Researcher: How does a binder grip a helical surface where oily side chains lie among charged and polar ones? It has to cover the former without stranding the latter. The target is an AbiV family abortive infection protein from Gammaproteobacteria, and the binder is a nanobody.

Target: MQKFNDAIYILDGLAGDLIGSVLLLKETRRNNLLDNTAIQHKHIFRLCFTSVFMNCSKYVEFCDKYGKLLKDEVPELSQLQNKFKEEIKSRGIISFRNDYIGHIHSKKMGRPLSNTETQDKLESCIGGDDSLPFLNWIYPDESDLVSKDNYLVGVIELLHRALQIKL

Starting nanobody: QWQLVESGGGLVQAGGSLRLSCTASGFTFGGYLLGWYRQTAGNEREWVALILFTRFIGYADSVKGRFTISRDNAKNTVYLQMNSLKPEDTAVYYCTASEFFDPSSDEYNYWGQGTPVTVSS

In silico complex, binder last:
């Protein structure tokens, strides 16, 4: 069945893109990037957070489309997979992606969104005014010292490995 | 109905320190990109520092290592701690706030009125 290979391919891309985006965001906090202008900092932040939110949304889509496969083949990870799916949904990340990322107009409003509308939803997605706990929930520093069931990339890797074993 | 109000400017001797504050009313800083710019007479505004959320920070090369930007969202306030001040830091300092998902804006959506800083030699 080609569905296993497709799932493995999707999970591999999600992990790679999430790791890359989080690491680049964390690197911008180091002093060694200071030949950049204010505009470059703004664009780097925007691109990286856009990638994070889009890939979180893709994880939820993966869970929806491959949920039966995962439940049938890897039932021991089903609760963990759903926990991370529901956390992404509860933050409003799917709604933020649909309304503010990838479109010049909100699909629901048919116009560009105001600054206030965008900023309020951003804070909800992050879970407050400090983004580091959110980024660590995705991919923590020294990830080899953190149990994989405690962060999103770790869960993606557990799912990926479990499907590979069954190939 | 939005407003940004700067404070903490003044006259200081070279090598001294000042702390600028900027408080917002009419909106909350939340996910806004906050910044400080400065302007000397007859020149364009110069970027000084920016902060997104509490931890994503950038500085202009001319102030790196001497200035520190921070924010306190509970007080709806952004700060600029200026140490080891030099005469070339003399300027009017402006705080700014903008939406960081707007790729087209070279200018910030909200500007304060400015606070003058004079560093004597």
């Amino acid at each position: 069945m080609q569905k296993f290979n497709d799932a493995i391919y999707i999970l591999d891309g999600l992990a790679g893109d999430l790791i890359g985006s989080v690491l680049l965001l964390k690197e911008t906090r180091r002093n060694n990037l200071l030949d950049n202008t204010a505009i470059q900092h703004k664009h780097i932040f925007r691109l990286c957070f856009t990638s994070v939110f889009m890939n979180c949304s893709k994880y939820v889509e993966f869970c929806d489309k491959y949920g039966k496969l995962l439940k049938d083949e890897v039932p021991e990870l089903s609760q963990l997979q759903n926990k991370f799916k529901e956390e992404i949904k509860s933050r409003g990340i799917i709604s933020f992606r649909n309304d503010y990322i990838g479109h010049i107009h909100s699909k629901k409003m048919g116009r560009p969104l105001s600054n206030t509308e965008t900023q309020d939803k951003l804070e909800s997605c992050i879970g407050g005014d400090d983004s580091l706990p959110f980024l660590n929930w995705i991919y923590p520093d020294e990830s080899d010292l953190v149990s994989k069931d405690n962060y999103l990339v770790g869960v993606i890797e557990l799912l990926h490995r479990a499907l590979q074993i069954k190939l | 109905q939005w407003q940004l109000v700067e404070s903490g400017g003044g006259l200081v001797q070279a090598g001294g320190s000042l702390r600028l504050s900027c408080t917002a009313s009419g909106f909350t800083f939340g996910g806004y990109l906050l910044g400080w710019y400065r302007q000397t007479a007859g020149n364009e505004r110069e970027w000084v520092a920016l902060i997104l959320f509490t931890r994503f920070i950038g500085y202009a090369d001319s102030v790196k290592g001497r200035f520190t930007i921070s924010r306190d969202n509970a007080k709806n306030t952004v700060y600029l701690q200026m140490n080891s001040l030099k005469p070339e830091d003399t300027a009017v300092y402006y705080c700014t706030a903008s939406e960081f998902f707007d790729p087209s804006s070279d200018e910030y959506n909200y500007w304060g009125q400015g606070t003058p800083v004079t560093v004597s030699s």

Modeller: Every structure and binding effect here comes from computation rather than experiment. Numbering runs sequentially along each chain, not by an antibody scheme. Each round alters the working design, the best nanobody so far.

Researcher: Is combining Phe53→Tyr and Arg55→Asp in CDR2 with Asp106→Trp in CDR3 a gain for affinity?

Modeller: The starting nanobody has no reliable placement, so its contacts are unknown. No, the trio reduces predicted affinity. The variant's placement is uncertain too, and no single swap can be blamed.

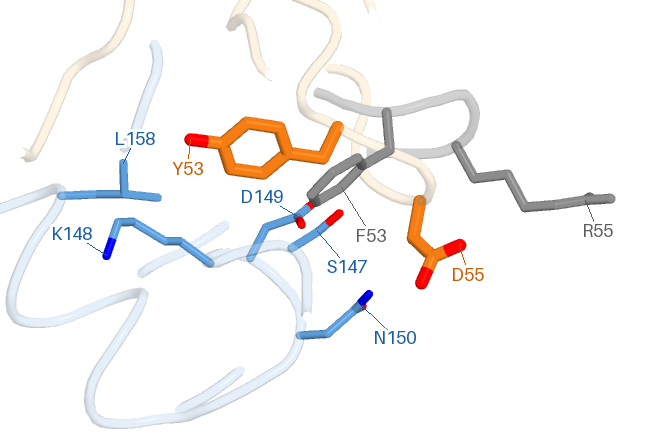
Phe53→Tyr and Arg55→Asp, with the old binder overlaid on the new pose, old side chains gray, new ones orange, and target residues including Lys148 and Asp149 blue. In every panel, a dashed line is a polar contact in that particular model; some don't hold up in repeat predictions, and the text doesn't count them.

Researcher: If Asp102→Tyr were made in CDR3, would binding suffer?

Modeller: Yes, it is predicted to suffer. A charge gives way to a bulky ring, but neither pose is dependable enough to explain the loss.

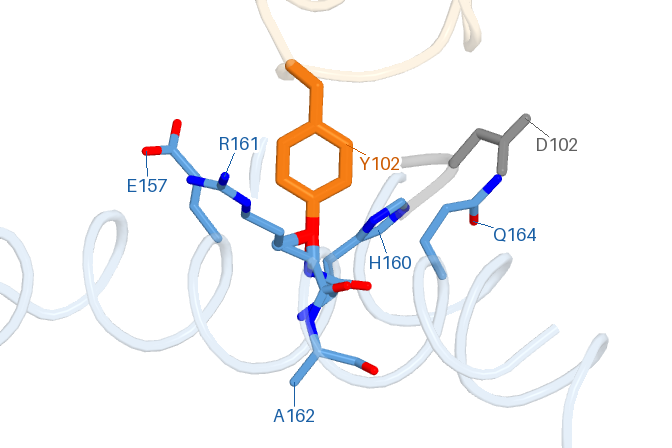
Asp102→Tyr, with the old binder overlaid on the new pose, near target Glu157, His160 and Arg161.

Researcher: Suppose someone swapped in Ser105→Gln, also in CDR3. Would that be an upgrade?

Modeller: No, a predicted downgrade, again without trustworthy contacts. The starting nanobody remains the working design.

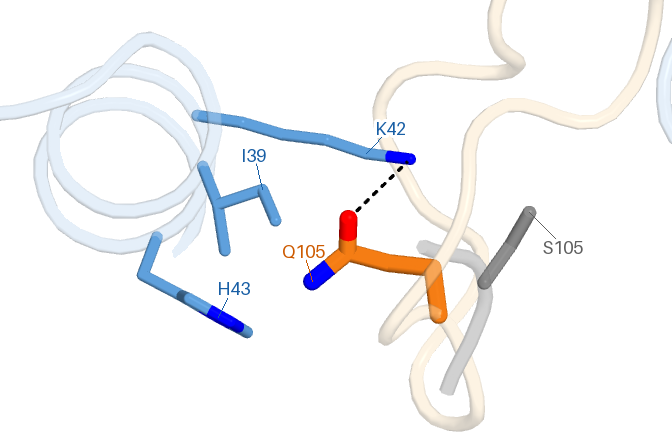
Ser105→Gln with target Ile39, Lys42 and His43.

Researcher: What happens to binding with Leu52→Met in CDR2 plus Phe101→Asp and Pro103→Leu in CDR3?

Modeller: It likely goes down, by the prediction. The pose stays unresolved, and the three effects cannot be separated.

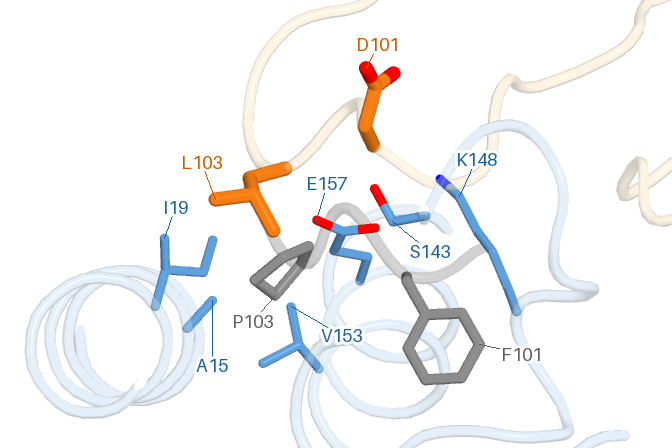
Phe101→Asp and Pro103→Leu, with the old binder overlaid on the new pose, near target Ile19, Lys148 and Val153.

Researcher: Tell me if Phe100→Ile in CDR3 compromises binding.

Modeller: It doesn't; it strengthens predicted binding and enters the working design. The nanobody now has a credible pose, with its Ile100 against target Phe45. The smaller, branched side chain may fit where a ring does not.

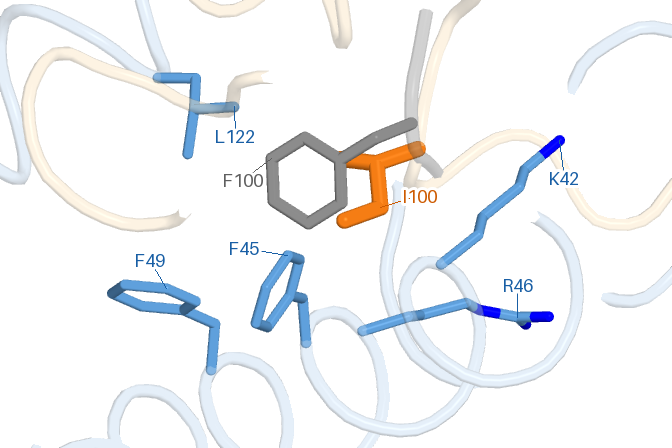
Phe100→Ile with target Lys42, Phe45 and Phe49.

Researcher: Binder Arg55 forms a salt bridge with target Asp130 and lies against target Arg29 and Leu132. Is Arg55→Thr a gain-of-affinity swap?

Modeller: Yes, predicted affinity improves, and the swap stays. Threonine hydrogen-bonds to target Asp130 and Ser131, and through its backbone to target Arg29. Those bonds, plus relief from repulsion between the two arginines, plausibly outweigh losing the salt bridge and some packing elsewhere.

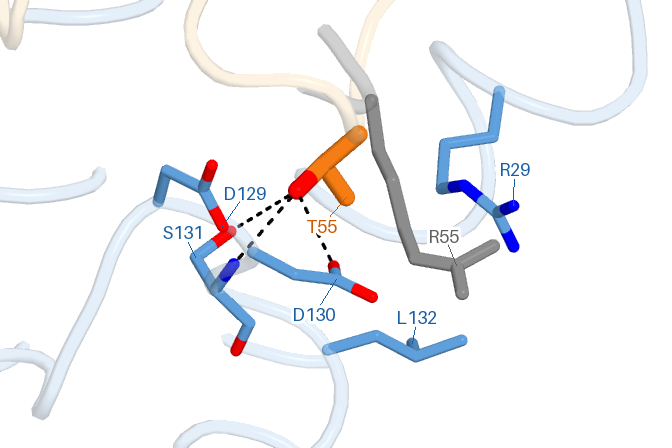
Arg55→Thr with target Arg29, Asp130 and Ser131.

Researcher: Gly30 in CDR1 only grazes target Gln119 and Glu123. If Gly30→Asn were made, would binding suffer?

Modeller: No, it is expected to hold steady. Asparagine hydrogen-bonds to target Glu123, perhaps only repaying the cost of displacing water. The working design keeps glycine.

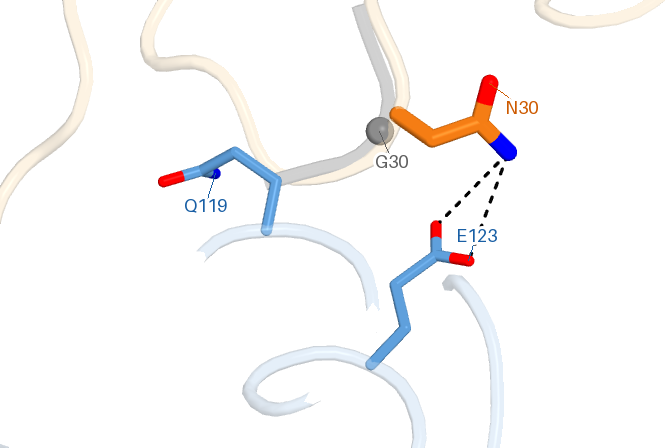
Gly30→Asn with target Gln119 and Glu123.

Researcher: Glu99 in CDR3 rests against target Thr118. Would swapping in Glu99→Asp be an upgrade?

Modeller: Yes, a predicted upgrade, and it carries forward. Aspartate hydrogen-bonds to target Tyr100, although binder Phe101 loses touch with target Thr50. The shorter side chain seems to position the same charge better.

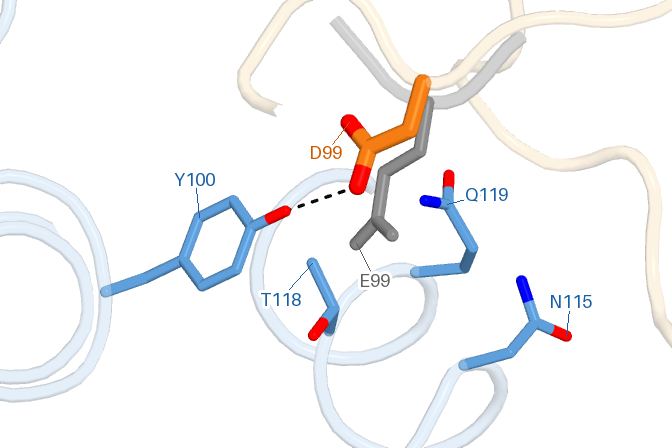
Glu99→Asp with target Tyr100 and Thr118.

Researcher: Binder Thr55 bonds to target Arg29, Asp130 and Ser131, and now touches target Leu132. What happens in the Thr55→Ser variant?

Modeller: Predicted binding stays about level. Serine keeps the hydrogen bonds, which apparently suffice here, though the Leu132 contact goes and binder Tyr32 loses packing against target Asn115. Threonine stays.

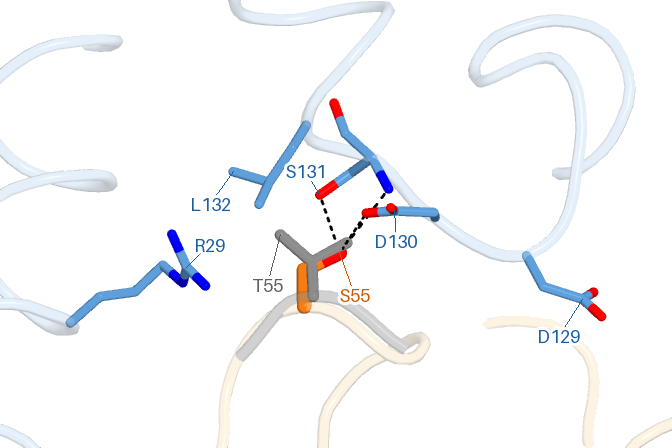
Thr55→Ser with target Arg29, Asp130, Ser131 and Leu132.

Researcher: Phe27 in CDR1 skims target Asn115, Ile57 in CDR2 has no consistent partner, and binder Asp106 makes a backbone hydrogen bond to target Lys42. Tell me if Phe27→Leu, Ile57→Thr and Asp106→Gln together compromise binding.

Modeller: They don't; modelled binding strengthens, and all three join the working design. The new residues hardly engage the target, and Gln106 loses the backbone bond. Elsewhere, binder Thr28 gains contacts with target Thr116 and Gln119, and binder Leu52 with target Phe49, while some other packing lapses. The benefit may be indirect, and no one swap can claim it.

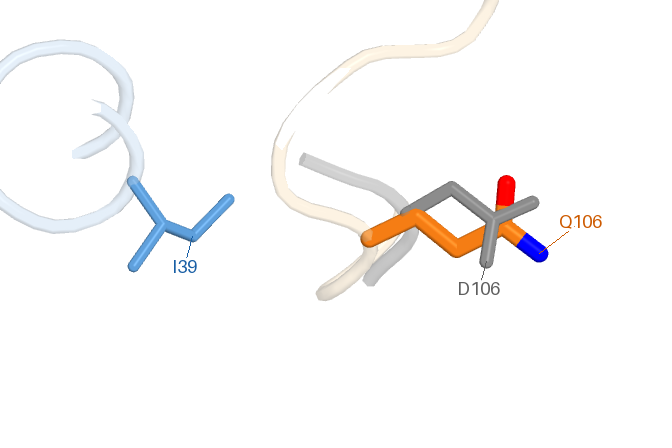
Asp106→Gln with target Ile39.

Researcher: Binder Phe53 nestles among target Phe49, Leu122, Ile126 and Ser131. Is Phe53→Ser a gain-of-affinity swap?

Modeller: No, predicted affinity falls sharply, and the nanobody can no longer be placed reliably. Serine is probably too small and polar to cover this largely hydrophobic patch.

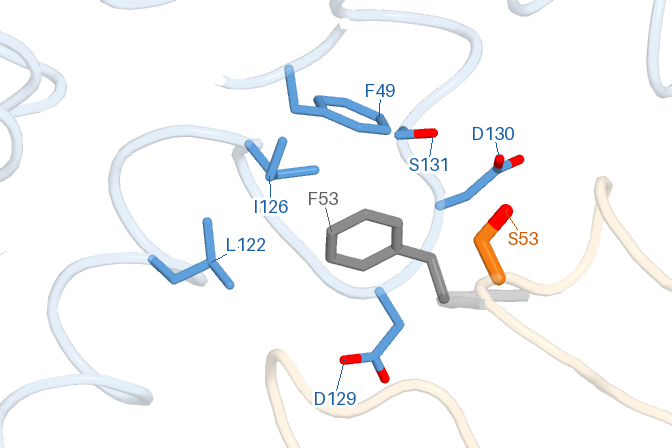
Phe53→Ser, overlaid on the earlier pose, with target Phe49, Leu122 and Ile126.

Researcher: Phe29 in CDR1 just brushes target Gln119. If Phe29→Tyr were made, would binding suffer?

Modeller: Yes, in the model it would. Tyrosine makes the same faint contact, so nothing local explains the drop. It may reflect changes in CDR3, where Ile100 leaves target Phe49, and Asp102 and Ser104 lose backbone bonds to target Lys42.

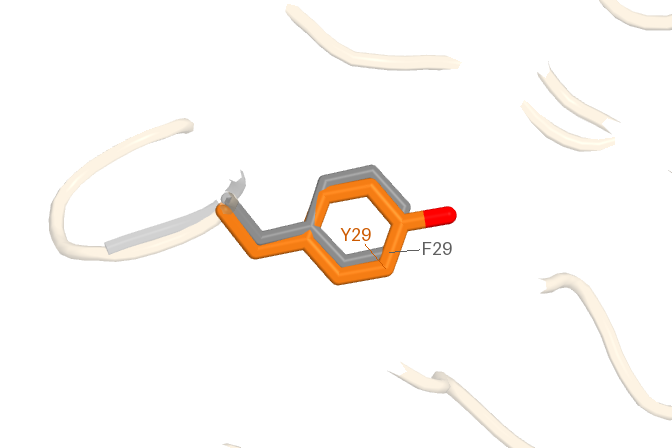
Phe29→Tyr, with no target residue near enough to draw.

Researcher: In the current working design, Thr55 keeps its hydrogen bonds and leans on target Arg29 and Leu132. Suppose someone swapped in Thr55→Ser here. Would that be an upgrade?

Modeller: No, a predicted downgrade. This time serine loses the bonds to target Ser131 and the packing against target Arg29, and nearby contacts shift. Threonine's methyl may help orient the hydroxyl, a help that matters more in this background than in the earlier one.

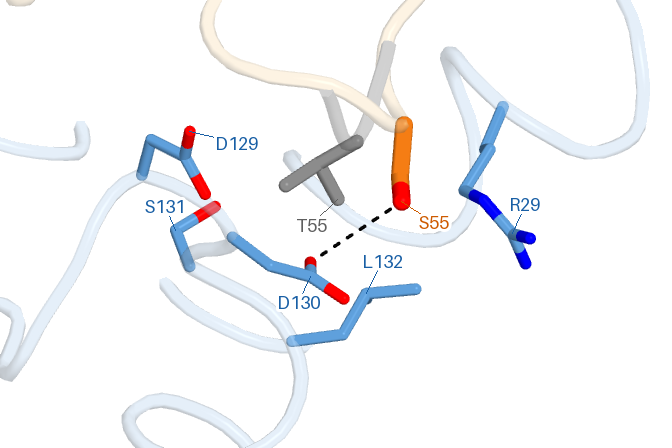
Thr55→Ser with target Arg29, Asp130, Ser131 and Leu132.

Researcher: Binder Phe101 sits among target Phe49, Phe53, Phe96, Tyr100, Ile101 and Leu122. What happens in the Phe101→Met variant?

Modeller: Binding is expected to go down. Methionine still reaches target Phe96, Tyr100 and Ile101 but misses the others. A flexible chain likely fills this aromatic pocket less fully than a flat ring.

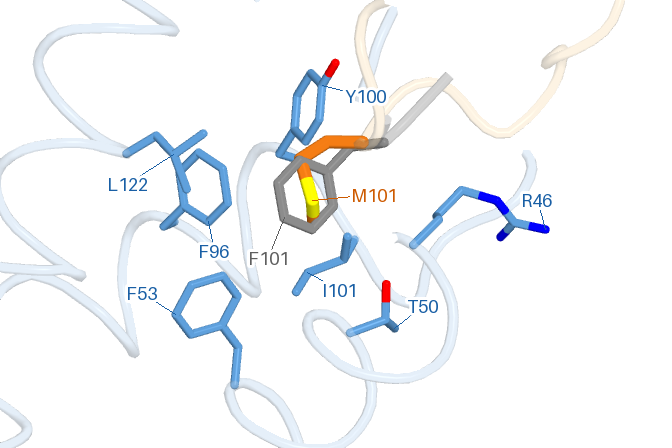
Phe101→Met with target Phe53, Phe96, Tyr100 and Ile101.

Researcher: Tell me if Phe101→Asn, replacing the ring in that same pocket, compromises binding.

Modeller: Yes, predicted binding is severely compromised, and no dependable pose remains. A small polar amide is presumably costly to bury among those hydrophobic side chains.

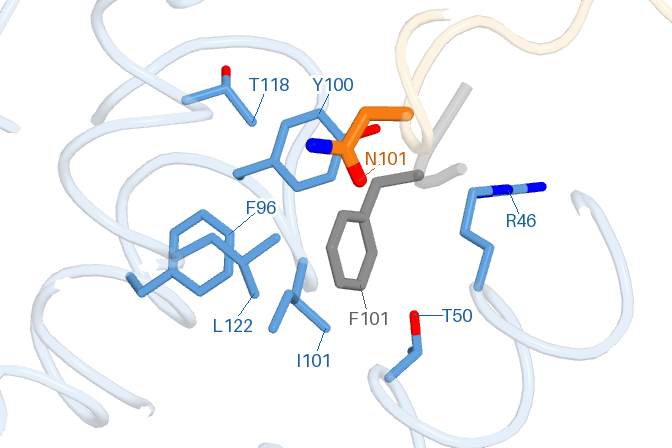
Phe101→Asn with target Phe96, Tyr100 and Leu122.

Researcher: Is Phe101→Ile, at the same spot, a gain-of-affinity swap?

Modeller: No, it greatly reduces predicted affinity. Isoleucine touches only target Phe96 and Tyr100, and binder Ser98 and Asp99 lose their hydrogen bonds to target Lys42 and Tyr100, respectively. Hydrophobicity alone seems insufficient, since a short, branched chain does worse than the longer methionine.

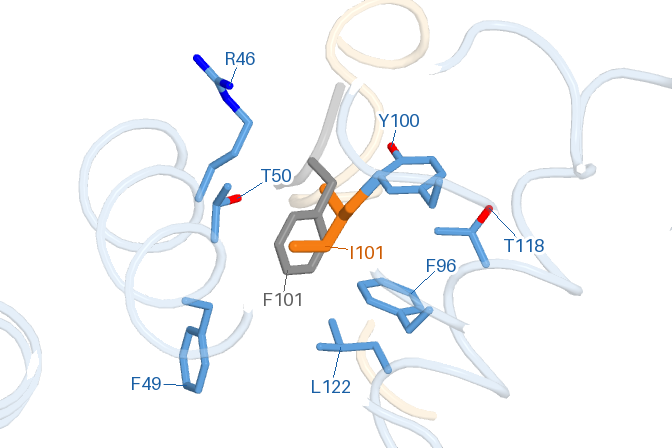
Phe101→Ile with target Phe49, Phe96 and Tyr100.

Researcher: Which design ranks highest overall?

Modeller: The one carrying Phe27→Leu, Arg55→Thr, Ile57→Thr, Glu99→Asp, Phe100→Ile and Asp106→Gln. Its predicted binding is far better than the start's, and its interface is modelled with confidence.

Final nanobody: QWQLVESGGGLVQAGGSLRLSCTASGLTFGGYLLGWYRQTAGNEREWVALILFTTFTGYADSVKGRFTISRDNAKNTVYLQMNSLKPEDTAVYYCTASDIFDPSSQEYNYWGQGTPVTVSS

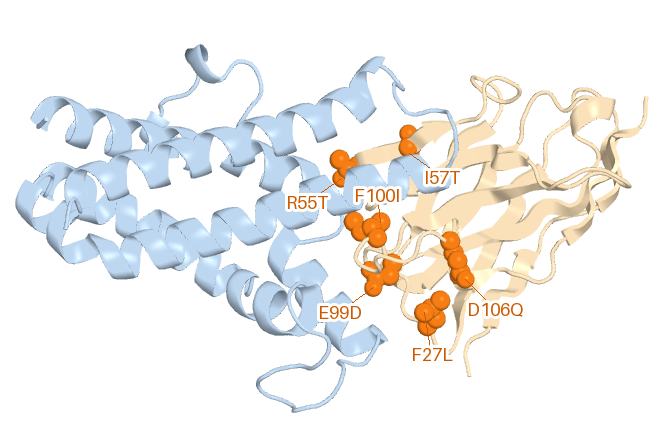
The whole final complex, with the target pale blue, the binder pale orange and side chains that differ from the start as orange spheres.

Researcher: What does this target want from a binder?

Modeller: The predictions favor phenylalanine at binder positions 53 and 101, one covering the patch around target Leu122 and Ile126, the other filling the pocket by target Phe96 and Tyr100. At binder position 100 they prefer isoleucine to a ring, against target Phe45 and Phe49. Binder Leu52 and Phe56 share that surface, though no swap isolates their contribution.

Around this core, they favor short polar side chains: binder Thr55 for the target's Asp130 and Ser131, and binder Asp99 for its Tyr100. They argue against arginine beside target Arg29, tyrosine at binder position 29, and relying on serine at binder position 55. Above all, they disfavor trading either anchoring phenylalanine for a small polar residue, or binder Phe101 for a short, branched one.